Target, a PD-(D/E)XK nuclease domain-containing protein from Salinivibrio: MSRQELVQQVEQTLIGLGFTENKSASVMCYRKNVSYPGLIQGQNSHAHFLVYAPRGTLQINVKFQQTSGTAIEKLAYCADDAETTEFDRYVVVCGGEQLLRNNCAINYLRSRQHRAPKLLPTTIDMLGHYLAPYLDPRAA

Starting design, a 66-residue minibinder: MKLTKRERLILRNLRIALAYAKRVGMTPEEFARRQSRVVGDEEALRKLWRGEPDAPEAIVRAMRRR

Structure prediction before any mutation:
């Protein structure tokens, strides 16, 4: 599996839940590759998806690492970035054997949630579960 | 019928989407049209809307034909 395949699986999850791609900020729509000001002055960060659910807005970022690399440094940036997000949730979908080994990436991101309460680390398998409350107007 | 992990997840997400569609007053035709992008079979999706017991199997068969 590749990072591009994981991004496609995220999009298929959104479509399967009833979201439609649209540049408008309408309920039950999503946008792809959304640019926003990053932590470094003059540089933008990007969200793979921006989702307009009935209960709130979620940005979704995909982090993928199949083999060894510098994944931890990238997760630290996500956690710092999540502290200042303008959206209601900052979702990080983690994938790849290296990144998921021993649940380390998810546990690291969870350890940062006390400073970044909007941060929501997940896998593709659980993404729909975490999105479901945002579809239910009674859940609030 | 033996389901792959992906197929189980798609069915779970379709049930979530179905609950939302019914809450907001969507017609079964509109639900089927929207979700056919994932499933590829509007009649299978209308079976799911109606609660027919063979709907999950019909959906999986449609997805495997894609």

The site combines a helical stretch around target I15, G16 and L17 with nearby M28 and the region from D125 to P137. The binder starts with its first helix across L17, D125 and A132, and its second against I15 and G16. All structures and outcomes here are computed, not measured.

## Position 20

Changing Y to F at position 20 reduces predicted binding. Binder Y20 rests against target M28, P54 and L135, whereas the mutant cannot be placed reliably. Only a hydroxyl is removed, and the contacts do not explain why it matters.

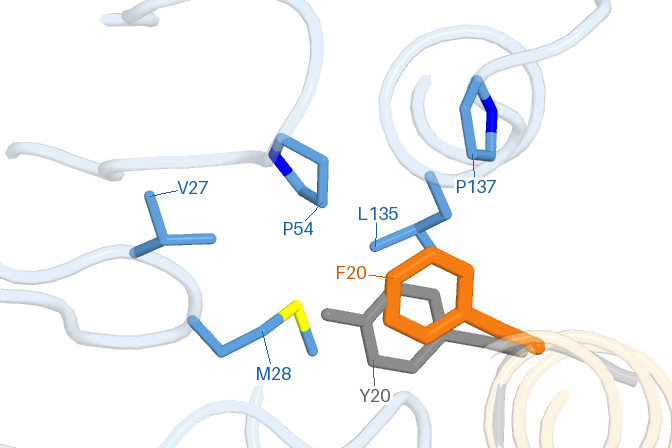
Y to F at position 20 near target M28, P54 and L135, overlaid on the parent pose, with the old side chain gray, the new one orange and target residues blue. Dashes in these pictures mark polar contacts in a single prediction; some don't hold up in repeat predictions, and the text doesn't count them.

## Position 9

With L to I at position 9, predicted binding is greatly improved. Both side chains lie against target D125, so the contacts offer no explanation, though isoleucine's earlier branch may fit better. This mutant becomes the parent sequence.

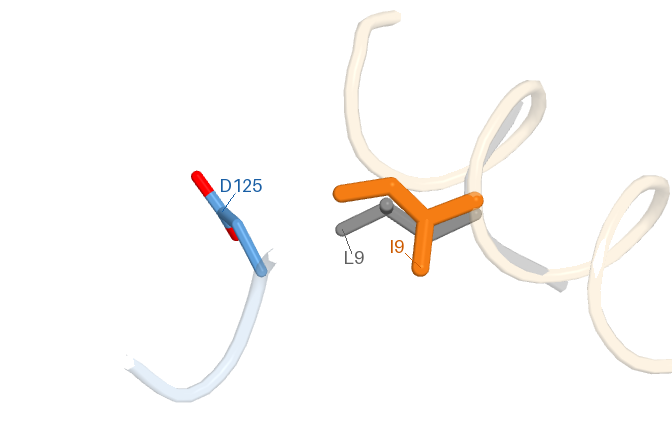
L to I at position 9, beside target D125.

## Positions 5, 10 and 12

Combining K to E at position 5, I to L at 10 and R to K at 12 is expected to hurt. Binder K5's salt bridge with target D125 gives way to two nearby negative charges, a plausible cost. Position 12 loses its hydrogen bond to the D125 backbone, and binder Y20 leaves target P137. Position 10 makes no lasting contact either way.

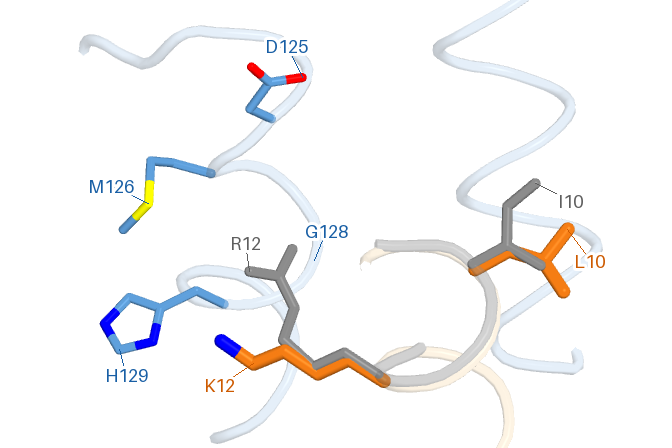
R to K at position 12 and I to L at 10, with target D125 and H129.

## Position 35

Q to Y at position 35 is expected to give a much weaker binder. The glutamine hydrogen-bonds to the backbone of target I15 and G16. The mutant has no dependable pose, perhaps because the ring cannot replace those bonds in this arrangement.

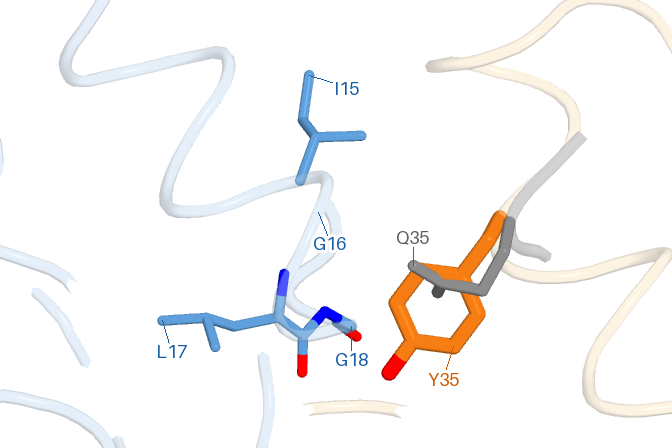
Q to Y at position 35, with target I15 through G18.

## Position 63

Predicted binding falls sharply with M to W at position 63. Neither residue, in the binder's fourth helix, keeps contact with the target. The bulky ring might disturb the binder's own fold.

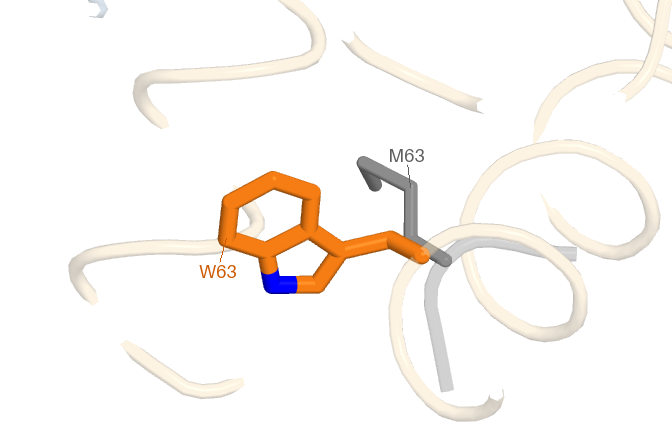
M to W at position 63, with no target residue nearby.

## Position 34

The mutant with R to V at position 34 is predicted to bind more weakly. Both residues only graze target G18, but neighboring binder Q35 loses its hydrogen bond to the target I15 backbone, suggesting an indirect effect.

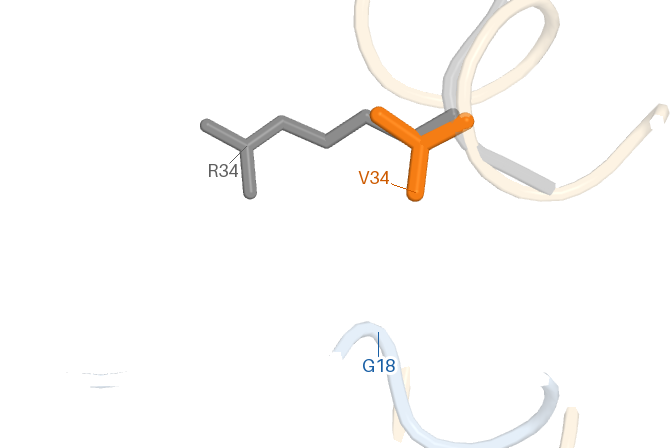
R to V at position 34, near target G18.

## Positions 6, 12 and 23

R to Q at position 6, R to K at 12 and R to K at 23 leave predicted binding essentially unchanged, and the parent sequence stays. Position 6 still brushes target Q9. The lysines lose hydrogen bonds to the backbone of target D125 and L135, though K23 still meets P137. These bonds seem dispensable here, which points toward the charge reversal at position 5 as the earlier problem.

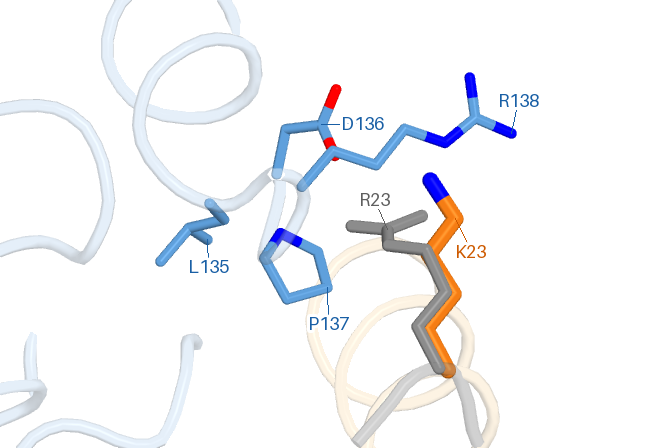
R to K at position 23, with target L135 through R138.

## Positions 15, 35 and 53

Together, R to G at position 15, Q to Y at 35 and P to A at 53 are expected to help greatly. The binder shifts, and its Y35 lies against target L17 and G18, hydrogen-bonding to the L17 backbone. Binder K5 and I9 leave target D125, and binder I16 leaves target L17. Binder R6 now meets target Q12, while I9 meets both Q9 and Q12.

Positions 15 and 53 make no sustained target contact. Since the tyrosine alone is predicted to hurt, one or both may enable the new pose. All three mutations enter the parent sequence.

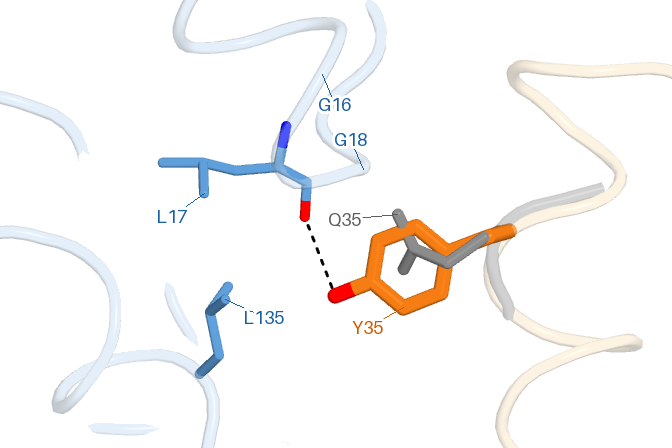
Q to Y at position 35 with target G16, L17 and G18, the old binder overlaid on the new pose.

## Position 14

L to Q at position 14 greatly reduces predicted binding. The backbone hydrogen bond from binder L14 to target G16 disappears, and the binder slides from target Q9 and Q12 back toward D125. Leucine's nonpolar side chain may hold the backbone in place for that bond.

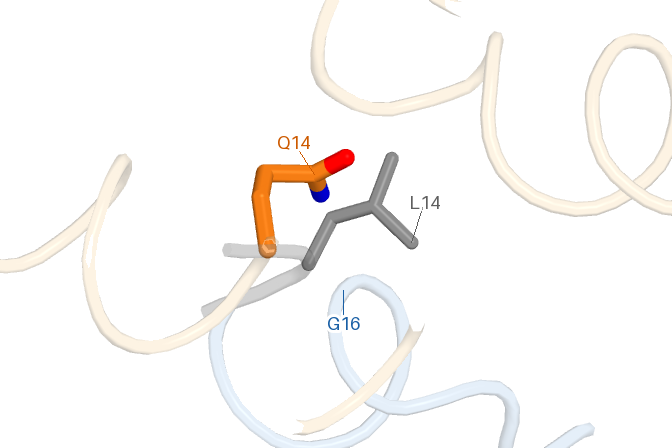
L to Q at position 14, near target G16.

## Positions 6, 34 and 38

A much weaker binder is expected from R to Q at position 6, R to F at 34 and V to M at 38. Position 6 keeps its contact with target Q12. Position 34 trades a hydrogen bond to the target L135 backbone for nonpolar contact with M28 and P137, while position 38 moves from target I15 and G18 to G16. Either exchange could be costly.

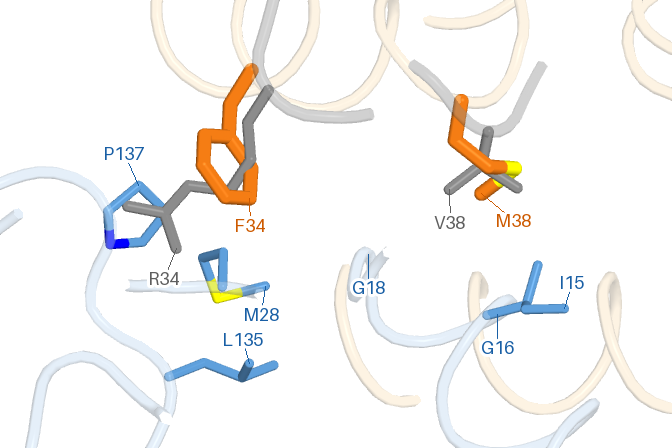
R to F at position 34 and V to M at 38, with target I15, G16, G18, M28, L135 and P137.

## Positions 13, 20 and 38

N to V at position 13, Y to Q at 20 and V to G at 38 are expected to hurt badly. In the parent sequence, N13 meets target T13, G16 and L17, Y20 covers target A132, P133 and D136, and V38 meets target I15 and G18. No credible pose emerges, possibly because so much contact surface changes at once.

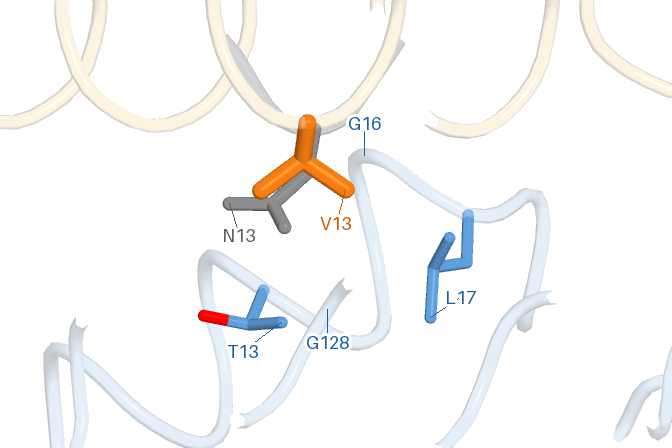
N to V at position 13, with target T13, G16 and L17.

## Positions 9, 12 and 14

With I to Y at position 9, R to L at 12 and L to I at 14, predicted binding is much reduced. The mutant's placement is uncertain. Tyrosine may crowd target Q9 and Q12, leucine cannot reproduce arginine's hydrogen bond to target D125, and isoleucine may disturb the backbone bond to target G16.

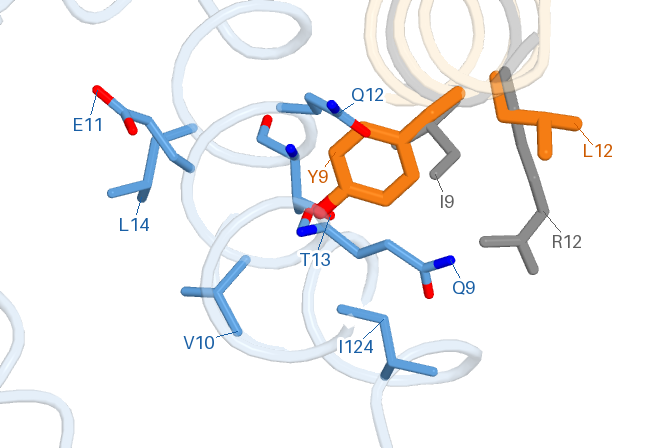
I to Y at position 9 and R to L at 12, overlaid on the parent pose near target Q9, Q12 and T13.

## Position 6

R to T at position 6 yields a binder predicted to bind far more weakly. Binder R6 lies against target Q12, as glutamine can, but threonine seems too short. The pose shifts, binder I9 and I10 also lose target Q12, and I9 returns to target D125.

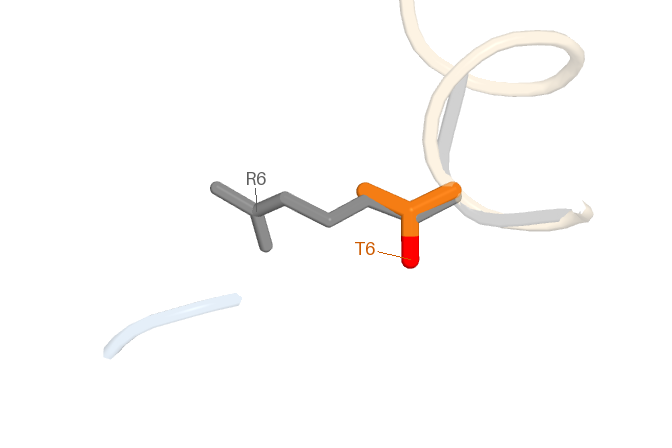
R to T at position 6, the old binder overlaid on the new pose, with no target residue nearby.

## Position 38

V to A at position 38 is expected to hurt considerably. Valine fits against target I15 and G18, while alanine only skims G16. The lost methyl groups probably supply useful nonpolar contact.

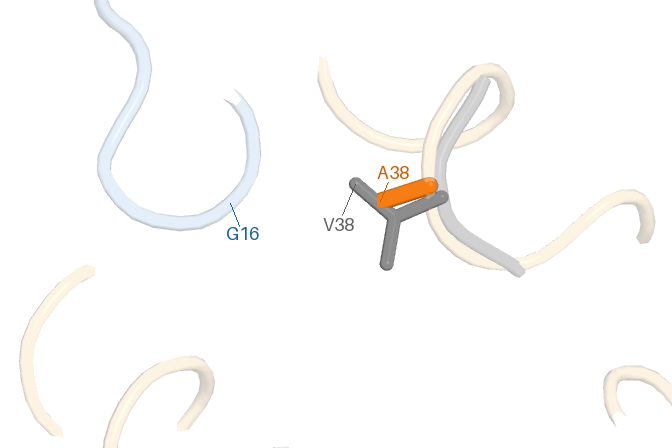
V to A at position 38 near target G16, the old binder overlaid on the new pose.

## Positions 9, 14 and 24

Predicted binding drops steeply with I to A at position 9, L to N at 14 and V to F at 24. The mutant has no reliable pose. Alanine offers target Q9 and Q12 less surface, and position 14 again turns polar. Phenylalanine may be too large where binder V24 meets target D136 and makes a backbone hydrogen bond to R138.

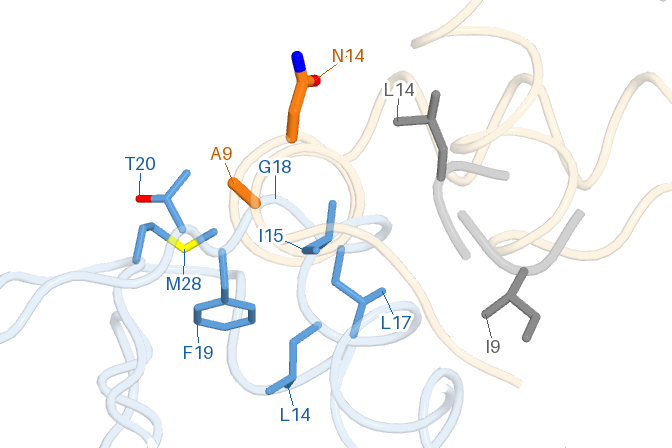
I to A at position 9 and L to N at 14, overlaid on the parent pose near target I15, L17 and G18.

## Positions 5, 10 and 34

K to P at position 5, I to V at 10 and R to Q at 34 are expected to make a far weaker binder. Proline loses lysine's faint contacts and may strain the helix. Valine loosens position 10's hold on target Q12, I15 and G16, and glutamine loses the bond to target L135. New hydrogen bonds from binder N13 to target T13 and binder R37 to target G18 apparently do not compensate.

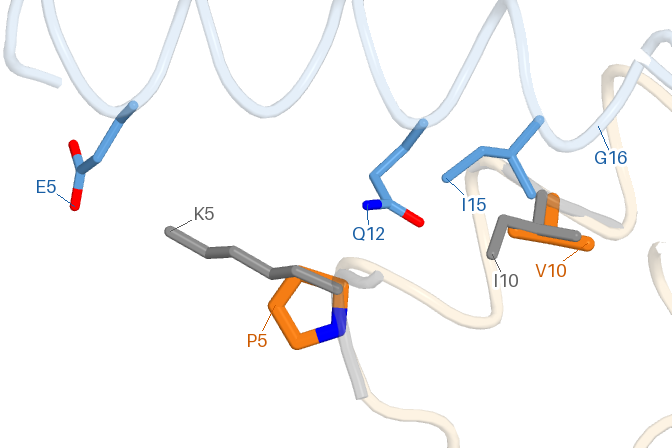
I to V at position 10 and K to P at 5, with target E5, Q12, I15 and G16.

## Positions 12, 34 and 37

The mutant with R to L at position 12, R to H at 34 and R to S at 37 is predicted to bind much more weakly. Leucine loses contact, histidine settles against target M28, and position 37 stays peripheral. Losing the hydrogen bonds to the backbone of both target D125 and L135 is a plausible cause.

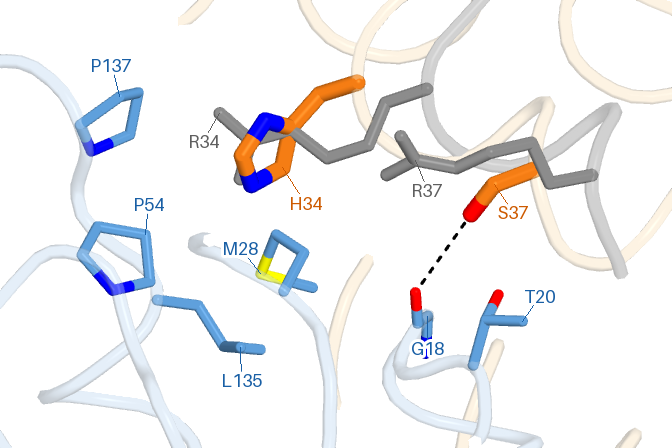
R to H at position 34 and R to S at 37, with target G18, T20, M28 and L135.

## Final design

The best design is predicted to bind far more tightly than the start, and carries I9, G15, Y35 and A53: MKLTKRERIILRNLGIALAYAKRVGMTPEEFARRYSRVVGDEEALRKLWRGEADAPEAIVRAMRRR

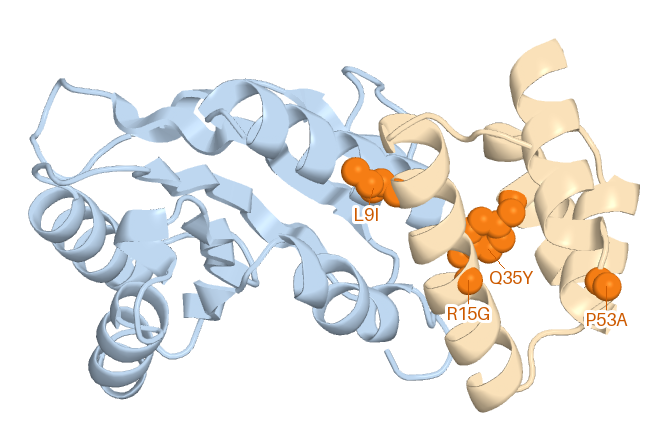
The final complex, with the target pale blue, the binder pale orange and the changed side chains as orange spheres.

The predictions favor close packing along target Q9 through G18. On the binder, that means a long side chain at position 6, isoleucine at 9, leucine at 14 and valine at 38, with I10 and N13 filling out the surface. Y35 suits target L17 and G18, but is favored only in the background containing G15 and A53.

Across the site, binder Y20 and V24 cover the region from target A132 to R138, while binder R12 and R34 reach the backbone of target D125 and L135. Evidence for these in the final pose comes only from combined mutations. The predictions disfavor threonine at 6, polar residues at 14, shrinking 38, replacing R34, removing the hydroxyl at 20 and adding tryptophan at 63.